Engineer: The target is an (S)-ureidoglycine aminohydrolase cupin domain-containing protein from Pseudomonadota.

Target sequence: MAITVIRHGITLDELDAWGSVADLGSEILEGEVKAFGKMTAGAPTDPVSAAYFGTTAGKFRMTYPFSEQATVVSGEVRLTDESTGQSTLYKAGDSWFVSKGTPVLWEVADGGFVKHYYAVA

Starting minibinder sequence: SRMTDDQLFEKYEAIVARRRRLAASVDLNDPPNRSLIPGQAFFIRAHVEFAAESNPRFLRLLQ

The two are predicted to dock like this:
């Protein structure tokens, strides 16, 4: 039982190192794309979870294994839905919802980005 | 250009094995590494469970 504040302006150096996005199941296309995160709700086996997540610059692909609502809290990231071809640049304060099974291309400029998300399996 | 189930299974199997080796080799008490293992496990479990929806053999990787 708690209210957890979701803060904007969180940067990568405030998060834990999670290896690269490839260690998380993504396909790297360009760059080292290091991954960082910190859980805000849920445990690894829970059907619902929330976390800060961010990466360094690069390009990578992931087919979403869960549905997700996310908000960018620092930096920016371009997502391209590869099933439709729609491409959107999300800046701090912008949000998206993405359905499980959606193939997404991620493009992260220098400086990286951080989002807060919650995910439902 | 999509991976076959065999290729995808091998990819996830390699990630799981690498995570186990990382768990044995990094200092998990060092603050930047504290959530390394559960952070990685969270995503890999999700990917394995999603693949298992069409091919249940993927559930072997959660053992």

Analyst: Every structure here is modelled, and every effect on binding comes from a computed score rather than an experiment.

Engineer: What does K11L do in the binder's first helix?

Analyst: The predicted effect is strongly negative. K11 rests against target G25 and hydrogen-bonds to its backbone, whereas leucine only grazes target D23. The binder shifts, and its R18 loses a salt bridge to D23, so the cost may extend beyond one hydrogen bond. The starting design remains the incumbent.

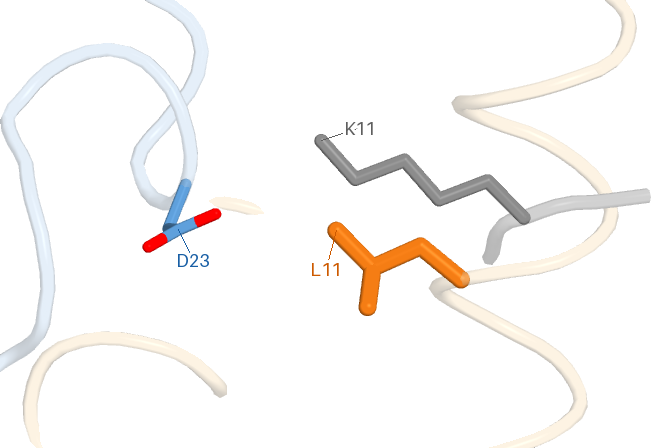
K11L near target D23, with the old binder laid onto the new pose, the old side chain gray, the new one orange and target residues blue. The close-ups each come from a single predicted structure, whose polar contacts are dashed; some don't hold up in repeat predictions, and the text doesn't count them.

Engineer: And E53A, in the second helix?

Analyst: It is predicted to be tolerated, scoring about level with the incumbent, which stays. Alanine gives up the salt bridge to target K100, while binder P38 gains contact with target P44. That ion pair appears dispensable.

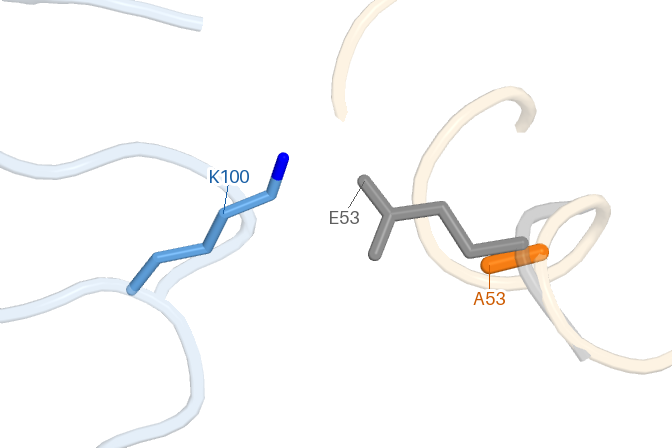
E53A beside target K100.

Engineer: What about L36F with F43D, both in the second helix?

Analyst: This mutant is far inferior by the score and is dropped. Binder position 36 loses its contact with target W18. F43 lies against target W18, L24 and F53, but aspartate keeps only L24. A charge in that hydrophobic patch could be costly, though the substitutions are not separated here.

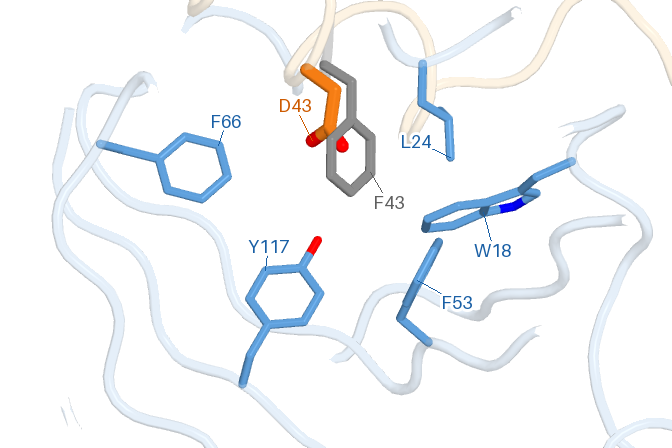
F43D among target W18, L24, F53, F66 and Y117.

Engineer: How does F43N fare alongside R19Y in the first helix?

Analyst: It is expected to be a stronger binder and becomes the incumbent. Neither residue at binder position 19 makes a lasting target contact, and N43 retains only target L24. Binder P38 gains target P44, while binder I44 and H47 lose packing and a hydrogen bond, respectively, with target L24. These contacts do not explain the gain, and neither substitution can take sole credit.

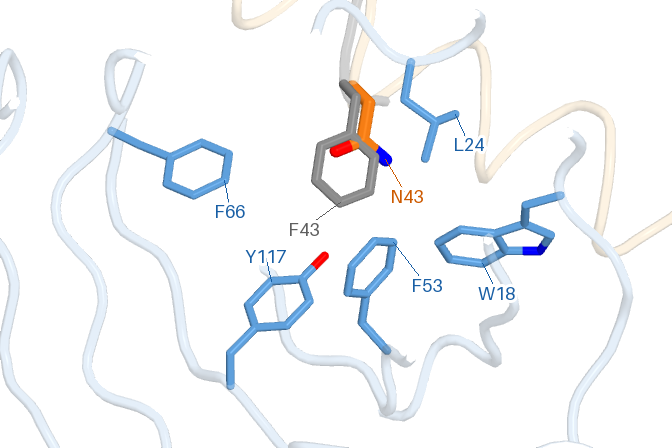
F43N among target W18, L24, F53, F66 and Y117.

Engineer: On that background, what about H47M and F50D, further along the second helix?

Analyst: They are predicted to be severely damaging. In the incumbent, H47 meets target G25, M62 and P65, and F50 covers target P65, K100 and G101. The mutant cannot be placed reliably, so its contacts are unknown. Removing both rings around P65 plausibly takes away an anchor.

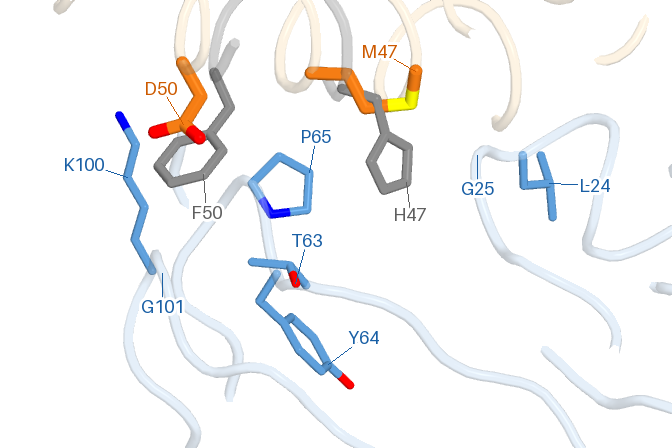
F50D and H47M with target L24, G25, T63, Y64, P65, K100 and G101.

Engineer: And F50Y, paired with Q7E in the first helix?

Analyst: A much weaker binder is expected, again with an uncertain placement. Binder Q7 has no consistent target contact, while F50 sits in the interface. Tyrosine's added hydroxyl may fit poorly there, but that is an inference from a double substitution.

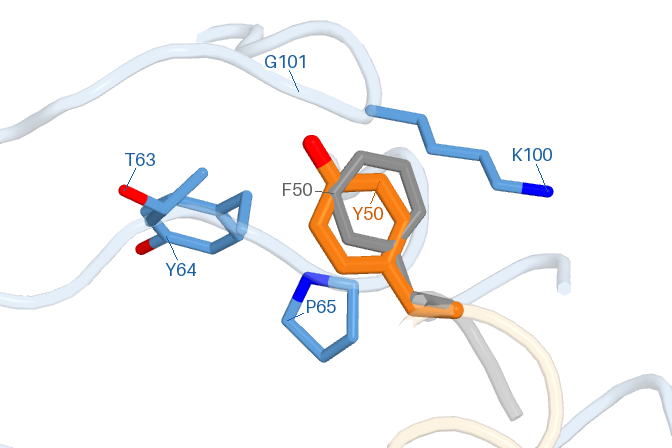
F50Y with target T63, Y64, P65, K100 and G101.

Engineer: What happens with K11R plus F42L in the second helix?

Analyst: The score puts it far below the incumbent. Arginine loses the hydrogen bond to target G25 and only brushes target S26 and E27. F42 contacts target P44, S49 and F66; leucine keeps P44 and trades the others for target M39. Preserving charge and hydrophobicity seems insufficient when the shapes change.

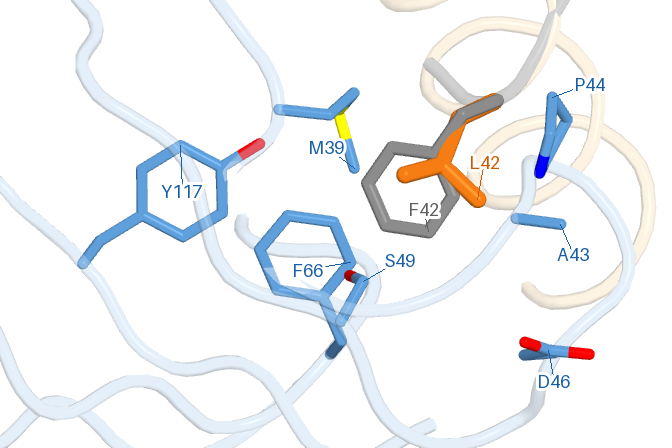
F42L with target M39, A43, P44, D46, S49, F66 and Y117.

Engineer: What about Y12Q in the first helix and S35L in the second?

Analyst: Their predicted effect is sharply negative. S35 hydrogen-bonds to target D16 and W18, whereas leucine, lacking a hydroxyl, just skims target A17. Binder position 12 loses a faint contact with target G25. The lost serine bonds are a likely cause, though not an isolated one.

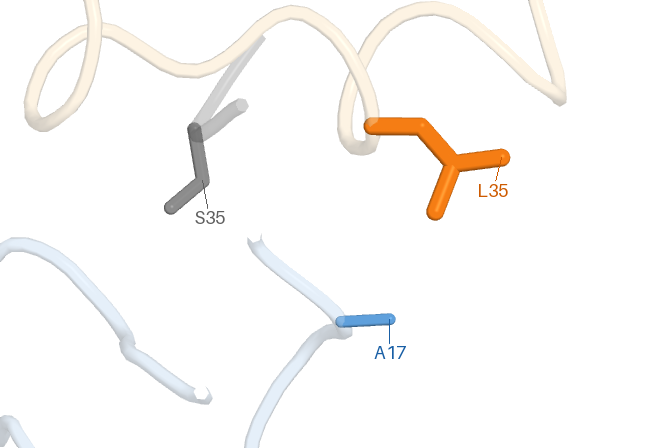
S35L near target A17, with the old binder laid onto the new pose.

Engineer: What does L36F do alone?

Analyst: It is predicted to be highly damaging. Phenylalanine still contacts target W18, as leucine does, but binder S35 loses its backbone hydrogen bond to W18, and binder F42 moves from target P44 to V48 and A119. The larger ring probably changes how the helix sits. This also cautions against blaming aspartate alone for the earlier L36F and F43D result.

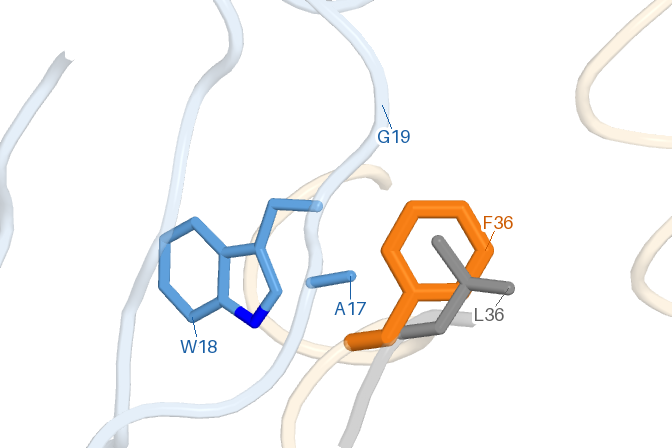
L36F beside target A17, W18 and G19.

Engineer: And L36Y with N43K?

Analyst: That mutant is inferior by the score. Tyrosine makes only glancing contact with target A17 and W18, while lysine extends beyond target L24 to F53 and Y117. Binder S35 loses its bond to target D16 and its backbone bond to W18. A ring at binder position 36 may again disturb its neighbour.

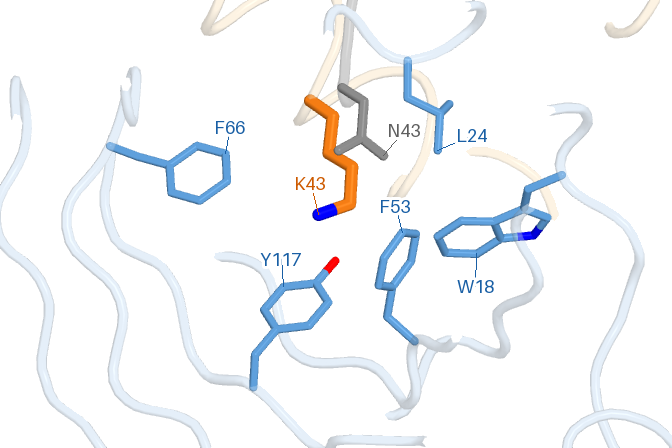
N43K among target W18, L24, F53, F66 and Y117.

Engineer: How about P38M and G39W, adjacent in the second helix?

Analyst: The predicted effect is roughly neutral, so the incumbent stays. Methionine keeps target P44 and adds target M39 and A43. Tryptophan lies against target W18, L24 and F53, a patch glycine hardly reaches. However, binder S35 loses the same hydrogen bonds, which may offset the added hydrophobic contact.

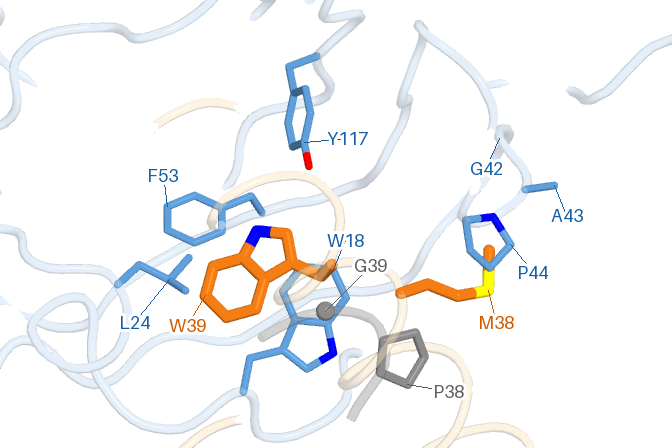
G39W and P38M with target W18, L24, G42, A43, P44, F53 and Y117.

Engineer: What does R18E do in the first helix?

Analyst: It is expected to give a far weaker binder. Arginine forms a salt bridge with target D23; glutamate holds no target contact and is presumably repelled by that aspartate. Binder S35 also loses bonds to target D16 and W18, suggesting that the disturbance spreads.

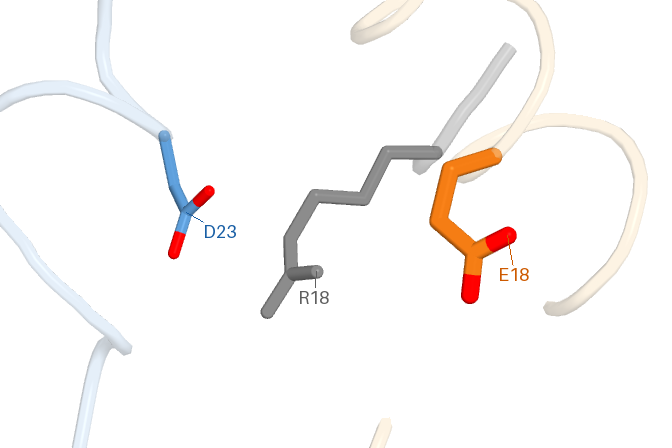
R18E near target D23.

Engineer: And I44M with E53Y, in the second helix?

Analyst: The pair is far inferior by the score. Methionine loses isoleucine's slight contact with target D23 and L24, and tyrosine replaces the salt bridge to target K100 with a hydrogen bond. Since E53A is tolerated, losing the bridge is an unlikely explanation by itself. The new shapes may unsettle the helix, as binder S35 and Q40 also lose contacts.

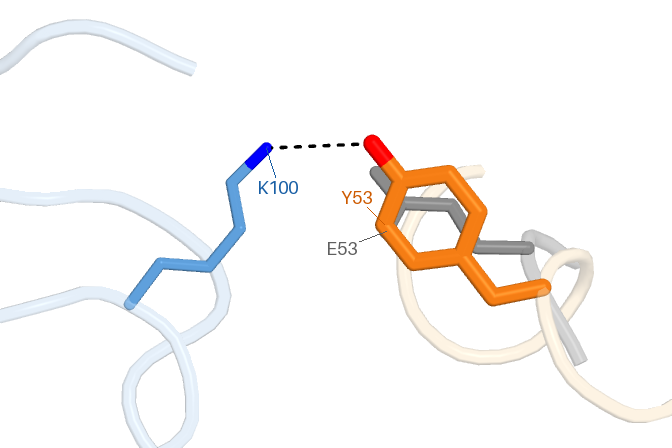
E53Y beside target K100.

Engineer: What about F42I with H47D?

Analyst: They are predicted to be very damaging, and no dependable binding arrangement emerges. The substitutions remove one ring from target P44, S49 and F66, and another from target G25, M62 and P65. Lost packing or a buried aspartate could be responsible.

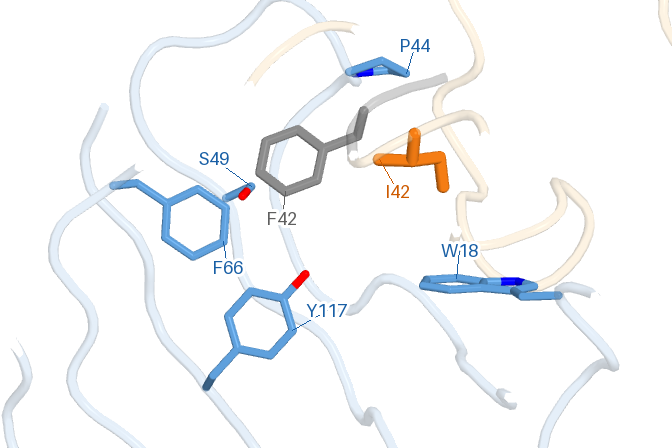
F42I with target W18, P44, S49, F66 and Y117, the mutant laid onto the earlier design's pose.

Engineer: How do Q7E and K11F fare together?

Analyst: They are predicted to be advantageous, and both join the incumbent. E7, like glutamine, makes no persistent target contact. F11 exchanges lysine's hydrogen bond to target G25 for packing against target S26, and binder I15 gains contact with target D23. A flat ring may suit this loop better than lysine, leucine or arginine, although a contribution from Q7E cannot be excluded.

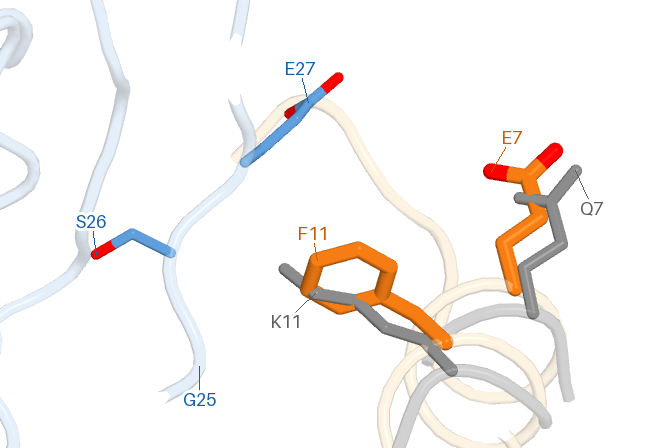
K11F and Q7E with target G25, S26 and E27.

Engineer: What does P38E do on that background?

Analyst: The predicted effect is positive, making this mutant the incumbent. Proline rests against target P44, while glutamate scarcely reaches it, so the contacts do not explain the improvement. Replacing proline can favor a helix by restoring a backbone NH, but that is conjecture, and P38M with G39W shows no net gain.

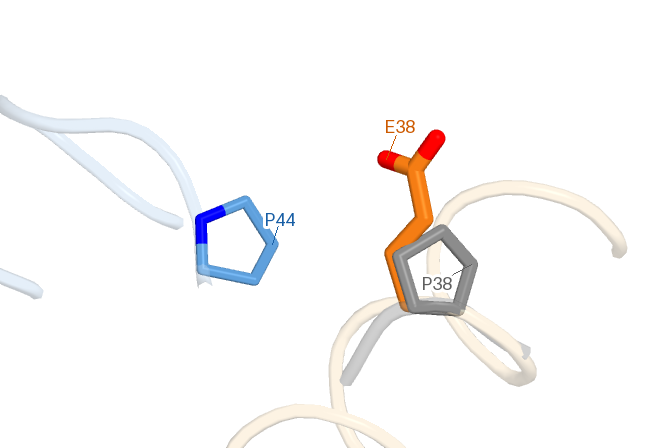
P38E beside target P44.

Engineer: And I15Y, in the first helix?

Analyst: A much weaker binder is expected, so it is not kept. Isoleucine contacts target D23, whereas tyrosine lies against target L24 and G25. Binder H47 regains a hydrogen bond to the L24 backbone, but binder F11 loses target S26. The two aromatic rings may compete for room along this stretch.

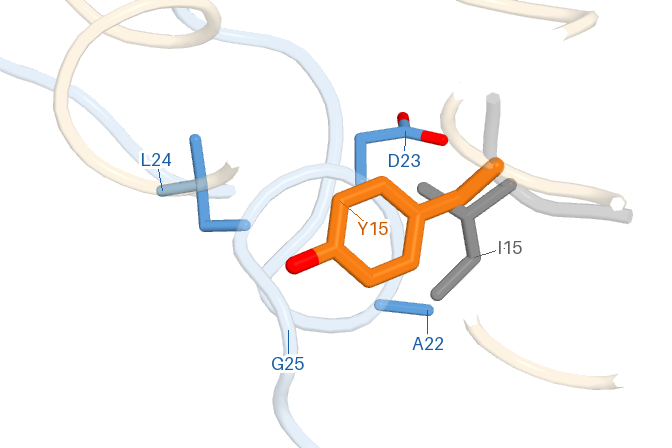
I15Y with target A22, D23, L24 and G25.

Engineer: Which design is best overall?

Analyst: The one carrying Q7E, K11F, R19Y, P38E and F43N. It is far superior to the start by the score, and its interface is predicted with confidence.

Final sequence: SRMTDDELFEFYEAIVARYRRLAASVDLNDPPNRSLIEGQAFNIRAHVEFAAESNPRFLRLLQ

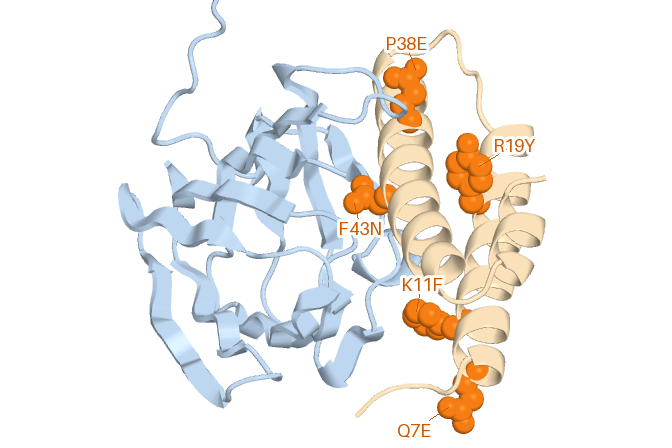
The whole final complex, with the target pale blue, the binder pale orange and side chains that differ from the start as orange spheres.

Engineer: What does this target want from a binder?

Analyst: On the binder's first helix, the predictions favor arginine at 18 to pair with target D23, and isoleucine rather than tyrosine at 15. They also favor phenylalanine at 11 against target S26, seen only alongside E7.

On the second helix, they favor a small hydrogen-bonding serine at 35 for target D16 and W18, leucine at 36 against W18, and Q40, never varied, bonding to the W18 backbone. Binder rings F42, H47 and F50 cover the surface around target P44, F66 and P65. The evidence for S35 and these rings comes from paired substitutions. Glutamate is preferred to proline at binder position 38, and neutral, polar asparagine suits 43 in the company of Y19. The salt bridge from binder E53 looks optional.

The predictions argue against leucine at binder position 11, negative charge at 18, aromatic rings at 36, and replacing the rings at 42, 47 and 50. Added hydrophobic contact brings no predicted gain in the mutants where binder S35 loses hydrogen bonds.